# Antibody Fv variants against a PqqD family protein

The target is a PqqD family protein from Sphingomonadaceae: MTAAISGSTVVARNPSILFNDFDDGLMMMDIDSGNYFDIDSVGGRIWALIDAPATLDVICESLVAEYDVDADVCRTETIGFIEELAEKGLVTLQES

The starting Fv, with VH and VL each numbered sequentially: VH: QVQLQQWGAGLLKPSETLSLTCAVYGGPLFIHRWSWIRQPPGKGLEWIGEITYTGKTNYNPSLKSRVTMSVDTSKNQFSLKVSSVTAADTAVYFCARASRVSHQMDVWGKGTTVTVSS VL: QSVLTQPPSASGTPGQRVSISCSGSSSNIGATIVWWYQQLPGTAPKLLIFGNNLRPSGVPDRFSGSKSGTSASLAISGLRSEDEADYYCAAVDSSLRAVVFGTGTKVTVL

Modelled complex:
């Protein structure tokens, strides 16, 4: 069970994660665990949006402006993605 | 609980175009890679390629010249076409969802048997 | 043509441990993660191991995966009759920019 993510939750990269951008996605590696992650271009865009810490509201607003996706679908799927990243130690979550 | 339902013509003549569709239920197309895989009778698995919600594709180089994939976001569906089929394209064709963080396909359709007559 | 090689078969009696090797190269297993599928006759493959050694919900802990260098291994401890199936390793090959599968291993429970 993860902490509830709200629109004001701040999402920040774990600075120790290595990553490479590709046209078709993003590859990330946690040096400490040796785990690799390979995500699509939408997930890669979310990673780009948190180059500096950003709230869920800001992330979702940017995605809805860029993609043909319903706002509720965008929010639900972005929360799911961020929860996976946090579980794997790729990001940290902070209540504002 | 995401489920995939797939359909398309199962019997083709040489030189025809194979066309299959996969509908996604219980979840959206957004943030996942969507894949097609085939398995000739009694043989192993061959990855055909993948498509994303935005329509970006990545195809197996061995098939790239004959493969086209598409996505219909309004219907929550994605599709495969393979042109100029021969008997070597006879296989069970599966659609699948890759996880959000990898190419690892975690939900599979039941498969569609495609036979190309000789 | 497969770039990941598995033994064509493996067998054991109930309760034994069976291991299945998967040999690749520096462009696939050596560079990326490995995952495994179980395929019962007449069904679609089922994700069995992901992220080298992690199990999806519902997969018993008697299934375990490991990776070293350009090779990976799936182990089945406490072998049961329901484990009789085909098993495939998989990885991304960076040269091909494609998912590649192993040649497949048929596990028989004696």
């Amino acid at each position: 069970m993860t902490a509830a993510i709200s629109g004001s939750t701040v999402v920040a990269r774990n600075p120790s994660i290595l990553f490479n951008d590709f046209d078709d996605g993003l590859m990330m590696m946690d040096i400490d665990s040796g785990n690799y992650f390979d995500i699509d271009s939408v997930g890669g865009r979310i990673w780009a949006l948190i180059d500096a810490p950003a709230t869920l509201d800001v992330i979702c607003e940017s995605l809805v402006a860029e993609y043909d996706v319903d706002a509720d679908v965008c929010r639900t799927e972005t929360i799911g993605f961020i929860e996976e990243l946090a579980e794997k130690g790729l990001v940290t979550l902070q209540e504002s | 609980q995401v489920q995939l339902q797939q359909w398309g013509a199962g019997l083709l003549k040489p030189s025809e175009t194979l066309s299959l569709t996969c509908a996604v239920y219980g979840g959206p197309l957004f943030i996942h890679r969507w894949s097609w895989i085939r398995q000739p009778p009694g043989k192993g698995l061959e990855w055909i390629g993948e498509i994303t919600y935005t329509g970006k594709t990545n195809y197996n180089p061995s098939l790239k010249s004959r493969v086209t994939m598409s996505v219909d976001t309004s219907k929550n569906q994605f599709s495969l076409k393979v042109s100029s089929v021969t008997a070597a394209d006879t296989a069970v064709y599966f659609c699948a969802r890759a996880s959000r963080v990898s190419h690892q396909m975690d939900v599979w359709g039941k498969g569609t048997t495609v036979t190309v007559s000789s | 043509q497969s770039v990941l090689t598995q033994p064509p078969s493996a067998s054991g009696t109930p309760g034994q441990r069976v291991s299945i090797s998967c040999s690749g190269s520096s462009s696939n297993i050596g560079a990326t993660i490995v995952w495994w599928y179980q395929q019962l006759p007449g069904t679609a493959p089922k994700l069995l191991i992901f992220g080298n050694n992690l199990r999806p919900s519902g997969v018993p802990d008697r299934f375990s995966g490991s990776k070293s260098g350009t090779s990976a291994s799936l182990a089945i401890s406490g072998l049961r009759s329901e484990d009789e199936a085909d098993y495939y390793c998989a990885a991304v090959d960076s040269s091909l920019r494609a998912v590649v599968f192993g040649t497949g291993t048929k596990v028989t429970v004696l």

All structures and binding effects here are model predictions, and experiments might show something different.

## The VH loops and the target's acidic surface

If I had to sum up the prediction for VH R33F in a word, it'd be worse. In CDR-H1, VH R33 forms a salt bridge with target D38, hydrogen-bonds to the backbone of D24, D38 and I39, and rests against I39 and D40. Phenylalanine has neither the charge nor the side-chain donors for those polar contacts, which may be why the variant cannot be placed reliably on the target.

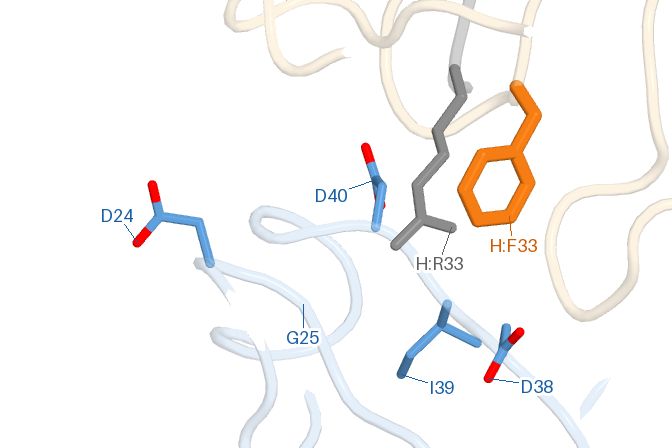
VH R33F, with the old side chain in gray, the new one in orange, and target D24, D38, I39 and D40 in blue. Throughout, dashed lines are the polar contacts of just the one model drawn; only those that persist from model to model count as bonds in the text.

The binder bearing VH H32K + VH Y53R is predicted to underperform the parent sequence. VH H32 only grazes target D40 and E77, while VH Y53 in CDR-H2 hydrogen-bonds to the target D68 backbone and lies against D68 and V69. The variant's pose is uncertain. Adding positive charge near an acidic surface seems insufficient, though neither substitution can be blamed separately.

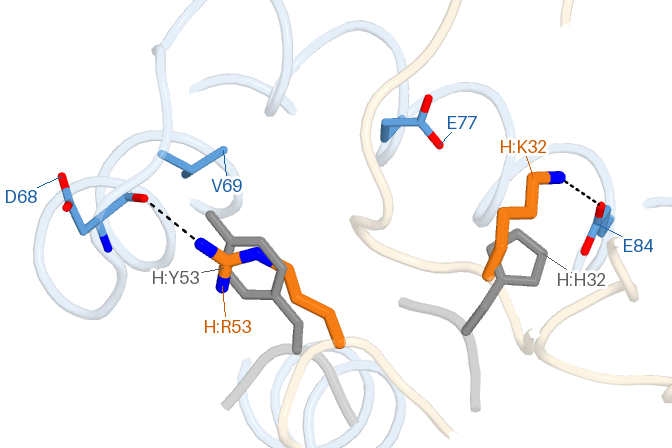
VH H32K + VH Y53R, with target D68, V69, E77 and E84.

The short version for VH K56S: worse predicted binding. This CDR-H2 lysine donates a hydrogen bond to the backbone of target D23, in an acidic loop. The variant yields no dependable pose, but serine is uncharged and probably too short to reach that loop.

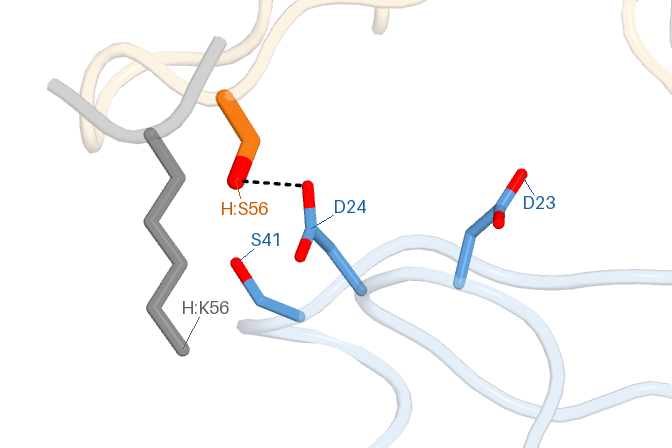
VH K56S, with target D23, D24 and S41.

In a word, the prediction for VH F30M + VH R100L is worse. VH F30 in CDR-H1 sits among target V42, Y67, V69, C74 and E77. VH R100 in CDR-H3 forms salt bridges with target E77 and E84 and lies over G80 and F81. The variant gives up an aromatic ring and a charge together, and with its placement unresolved, either loss could be responsible.

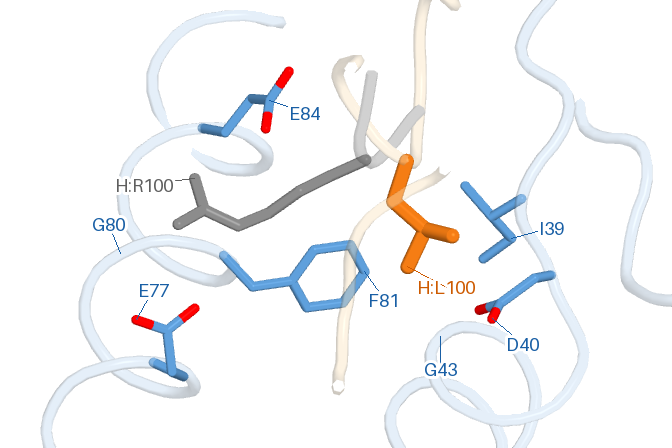
VH R100L, with target E77, G80, F81 and E84.

## The VL rim, CDR-H1 and neighboring positions

The binder bearing VL L54K is predicted to outperform the parent sequence. The CDR-L2 leucine has no lasting contact with the target, whereas lysine just reaches target E87, so charge attraction may help. Elsewhere, VH V101 gains contact with target E84, VH Y53 leaves target V69, and VH V101 and VH S102 lose their backbone hydrogen bonds to target D38. These mixed changes do not fully explain the gain. VL L54K joins the parent sequence.

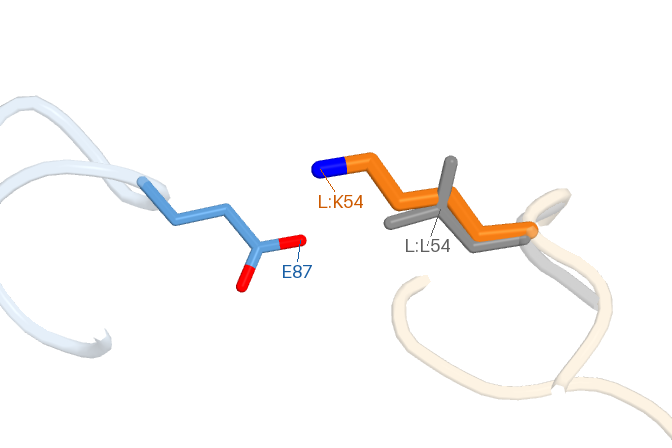
VL L54K and target E87, with the earlier binder laid onto the variant's pose.

The short version for VH S99N: much worse predicted binding. This CDR-H3 serine makes only glancing contact with target E84, and the variant has no reliable pose. So light a contact does not explain so large a drop, although the bigger side chain might disturb the loop's shape.

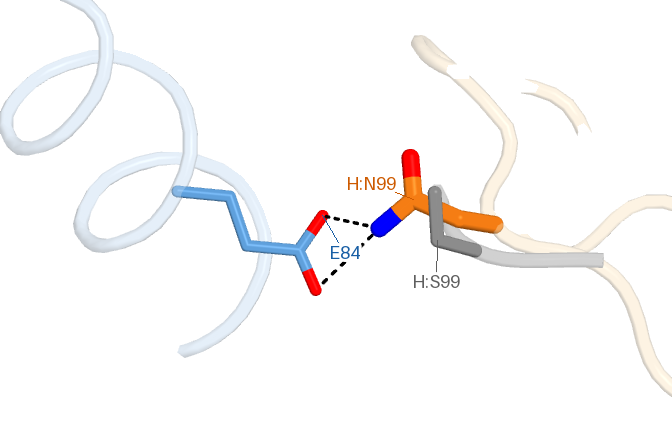
VH S99N, with target E84.

Summed up briefly, the prediction for VH I31N is far worse. The CDR-H1 isoleucine nestles against V42, E77 and F81 on the target's helices. No clear binding arrangement emerges with asparagine. A polar amide probably pays to shed its water beside valine and phenylalanine without finding good partners in return.

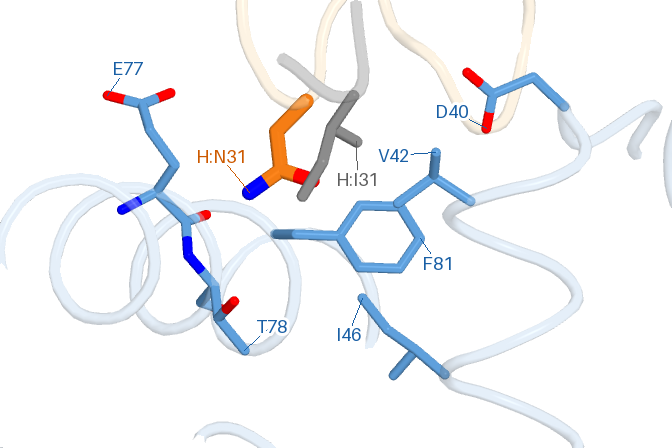
VH I31N, with target V42, I46, E77, T78 and F81.

The binder bearing VH R33S + VL T32D falls far below the parent sequence in predicted binding, and its pose is unsettled. Serine cannot reproduce the VH R33 salt bridge to target D38 and is unlikely to reach the D38 and I39 backbone. In CDR-L1, aspartate puts a charge where VL T32 leans on target Y36. Both could hurt, and this variant does not separate them.

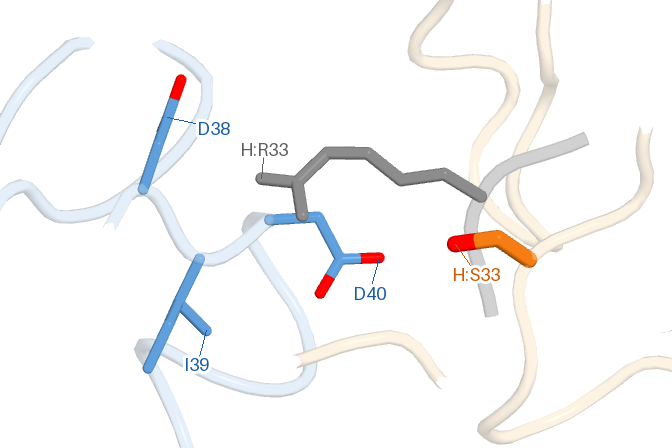
VH R33S, with target D38, I39 and D40.

The short version for VH R33G: much weaker binding is expected. Glycine removes the whole side chain that engages target D38, I39 and D40, and it may loosen CDR-H1 as well. Again there is no trustworthy pose. With both a large ring and no side chain faring poorly, arginine's charge and hydrogen bonding look more important than bulk alone.

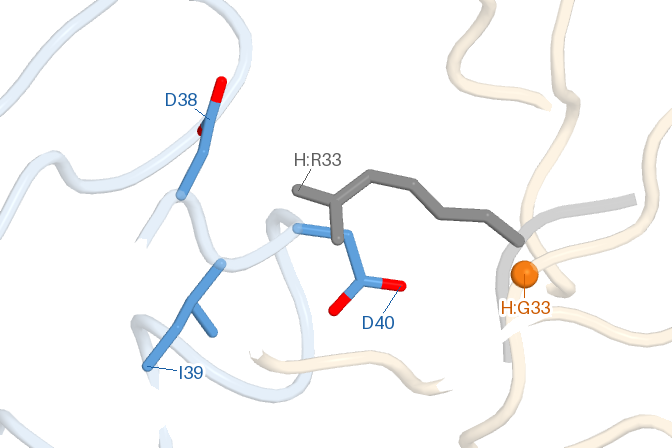
VH R33G, with target D38, I39 and D40.

If I had to sum up VH F30Y, it'd be far worse in the prediction. Tyrosine adds only a hydroxyl to the ring held among target V42, Y67, V69, C74 and E77, yet the variant cannot be positioned with confidence. This largely nonpolar pocket may lack either the room or a hydrogen-bond partner for that group.

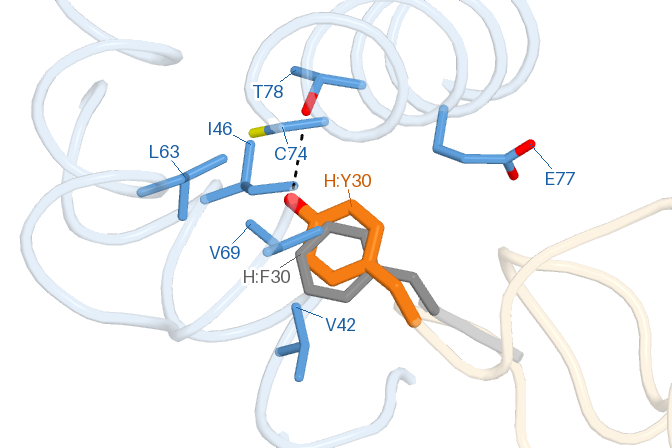
VH F30Y, with target V42, I46, L63, V69, C74 and E77.

The binder bearing VL K54R is predicted to underperform the parent sequence by a wide margin. Lysine only brushes target E87, and arginine keeps its charge, yet the variant has no well-defined pose. The contacts leave this unexplained, but positive charge alone seems not to account for the benefit of lysine.

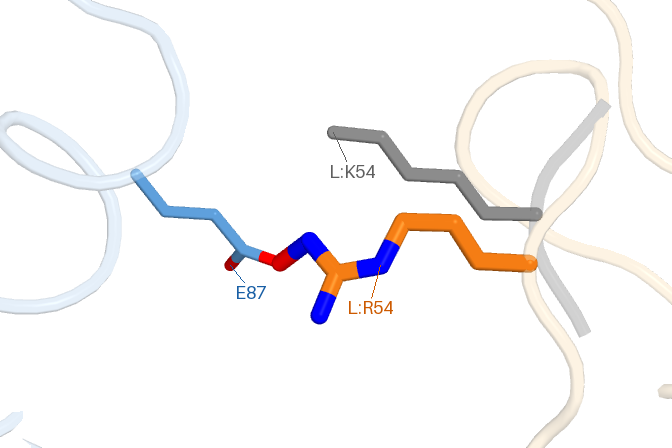
VL K54R, with target E87.

The short version for VH F30E + VH K56Y: far worse predicted binding, with no dependable pose. Glutamate would bring a negative charge into the phenylalanine's pocket, close to target E77. Tyrosine replaces a lysine that hydrogen-bonds to the target D23 backbone and touches D24. Both look poorly matched, though their shares of the loss are unknown.

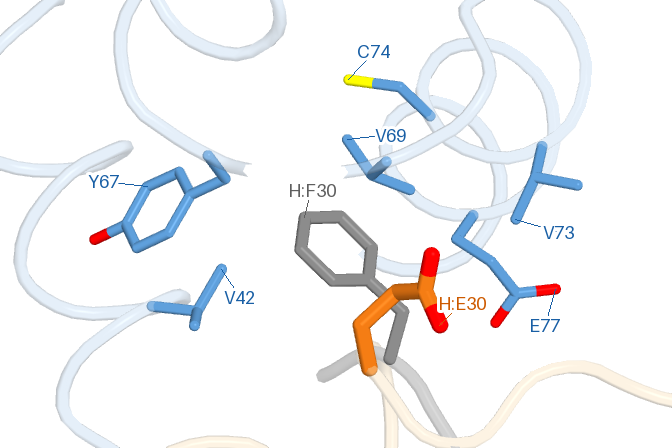
VH F30E laid onto the parent's pose, with target V42, Y67, V69, C74 and E77.

Put briefly, the computed result for VH F30V is much worse. Valine is still hydrophobic, but it is short and branched, and probably cannot span the space from target V42 to Y67, V69 and C74. Its placement is uncertain. Taken with the tyrosine result, this suggests that the pocket selects for both size and nonpolar character.

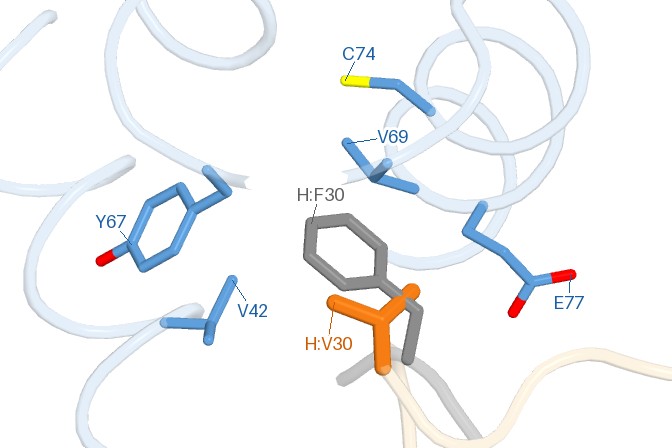
VH F30V laid onto the parent's pose, with target V42, Y67, V69, C74 and E77.

## The target helix from E77 to K88

The binder bearing VH I31L + VH R100N outperforms the parent sequence in the prediction. VH L31 keeps the contacts with target V42, E77 and F81 and extends to I46 and T78. VH N100 gives up the salt bridges to target E77 and E84, stays against F81, and hydrogen-bonds to the side chain and backbone of D40. VH S99 and VH S102 also gain hydrogen bonds to target E84, and VL S94 meets target Y36.

Leucine may fill the hydrophobic patch better, and removing arginine may free target E84 for the serines. Neither substitution is tested alone, and both are carried forward.

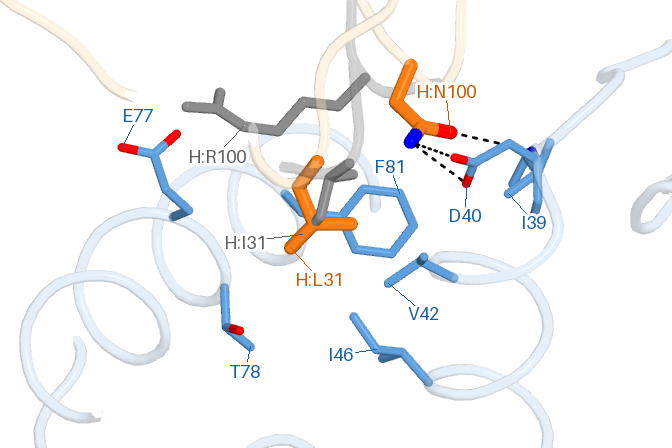
VH I31L + VH R100N, with target D40, V42, I46, E77, T78 and F81.

The short version for VL I33E: much better predicted binding. The CDR-L1 isoleucine hardly reaches target K88, whereas glutamate lies against it and forms a salt bridge. VH S102 gains a hydrogen bond to target K88 too, and VH K56 gains a salt bridge to target D23.

There are possible costs: VL E33 sits near the like charge of target E87, VL K54 is close to target K88, and VH F30 loses contact with target E77. The new pairings apparently outweigh them, and VL I33E enters the parent sequence.

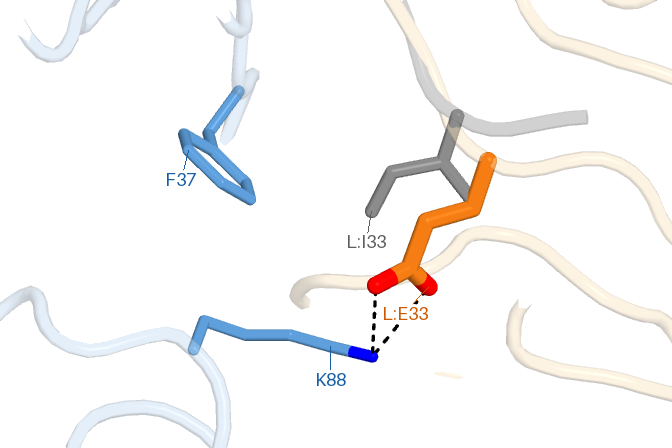
VL I33E, with target F37 and K88.

## CDR-H2 and CDR-H3

If I had to give the prediction for VH K56R one word, it'd be worse. Arginine stays against target D24 but trades lysine's salt bridge with D23 for a hydrogen bond to its backbone. VH F30 regains target E77, while VH R33 loses its packing against target I39, VH T54 its hydrogen bond to target S41, and VH N100 its bond to the target D40 backbone. The bulkier group may shift the neighboring loops out of their best fit.

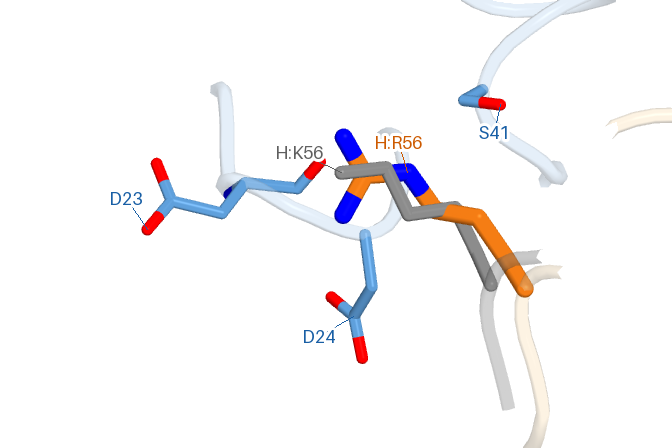
VH K56R, with target D23, D24 and S41.

The binder bearing VH V101G + VH H103A is predicted to fall far short of the parent sequence. VH V101 fits against target I39, F81, E84 and L85, a surface that glycine only skims. VH H103 hydrogen-bonds to the target D38 backbone, while alanine holds no stable contact. The links from VH T54 to target S41 and VH S102 to target K88 also go, as does the VH K56 salt bridge, although VH F30 regains target E77. The pair probably loosens the grip of CDR-H3, with effects beyond that loop.

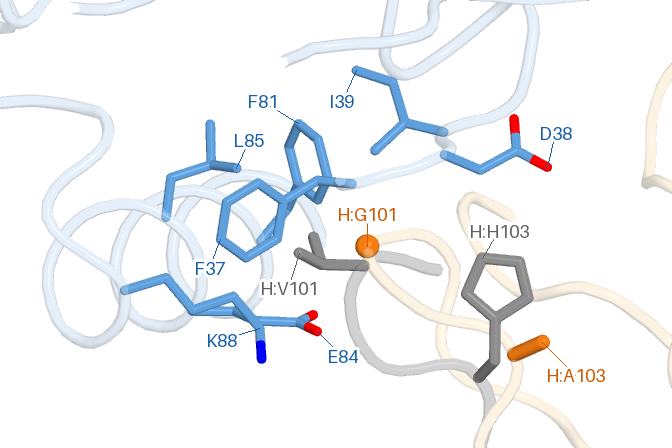
VH V101G + VH H103A, with target D38, I39, F81, E84, L85 and K88.

The short version for VH K56R + VH S99G: far worse computed binding. Arginine again swaps the target D23 salt bridge for a backbone hydrogen bond, this time also bonding to S41. Glycine loses the serine's hydrogen bond to target E84. VH R33 no longer rests on target I39, and VH N100 loses its packing and backbone bond with target D40. The drop exceeds that of VH K56R alone, suggesting that VH S99 matters through its hydroxyl or its effect on loop shape.

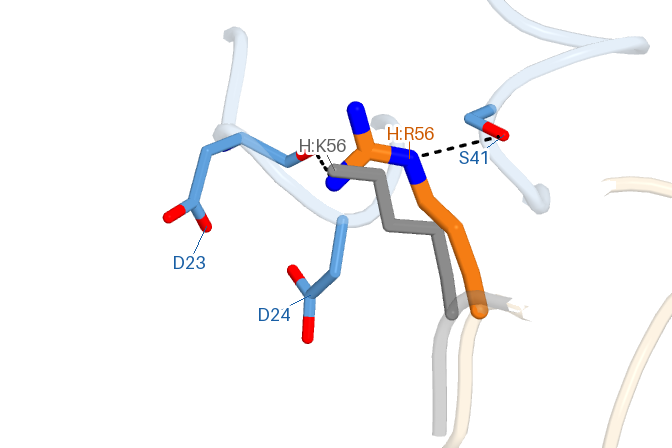
VH K56R in the variant that also carries VH S99G, with target D23, D24 and S41.

## The whole interface

The best design overall carries VH I31L + VH R100N + VL I33E + VL L54K. It is predicted to bind far better than the start, and its interface is modelled with confidence.

Its sequence: VH: QVQLQQWGAGLLKPSETLSLTCAVYGGPLFLHRWSWIRQPPGKGLEWIGEITYTGKTNYNPSLKSRVTMSVDTSKNQFSLKVSSVTAADTAVYFCARASNVSHQMDVWGKGTTVTVSS VL: QSVLTQPPSASGTPGQRVSISCSGSSSNIGATEVWWYQQLPGTAPKLLIFGNNKRPSGVPDRFSGSKSGTSASLAISGLRSEDEADYYCAAVDSSLRAVVFGTGTKVTVL

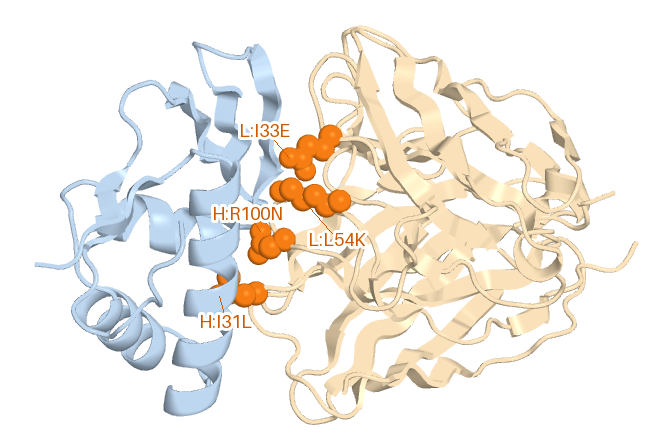
The whole final complex, with the target in pale blue, the binder in pale orange, and side chains that differ from the start as orange spheres.

Against this target, the predictions favor a closely fitted hydrophobic center. That means phenylalanine at VH 30 among target V42, Y67, V69 and C74, an aliphatic residue such as leucine at VH 31 toward target I46 and F81, and valine at VH 101 against target I39, F81 and L85.

Around that center they favor specific polar partners. Arginine at VH 33, asparagine at VH 100 and histidine at VH 103 engage target D38 to D40, and serines at VH 99 and VH 102 bond to target E84. The support for VH L31, VH N100, VH V101 and VH H103 comes from paired substitutions, and that for VH S102 from contacts alone. At the edges, the preferred charges complement the local surface: lysine at VH 56 for target D23, glutamate at VL 33 for target K88, and lysine at VL 54, which forms a salt bridge with target E87 in the final design.

The predictions argue against polar groups at VH 30 or VH 31, a smaller side chain at VH 30, replacing VH R33, and trimming the CDR-H3 side chains that touch the target. They also disfavor arginine in place of lysine at VH 56 or VL 54, where shape appears to matter along with charge.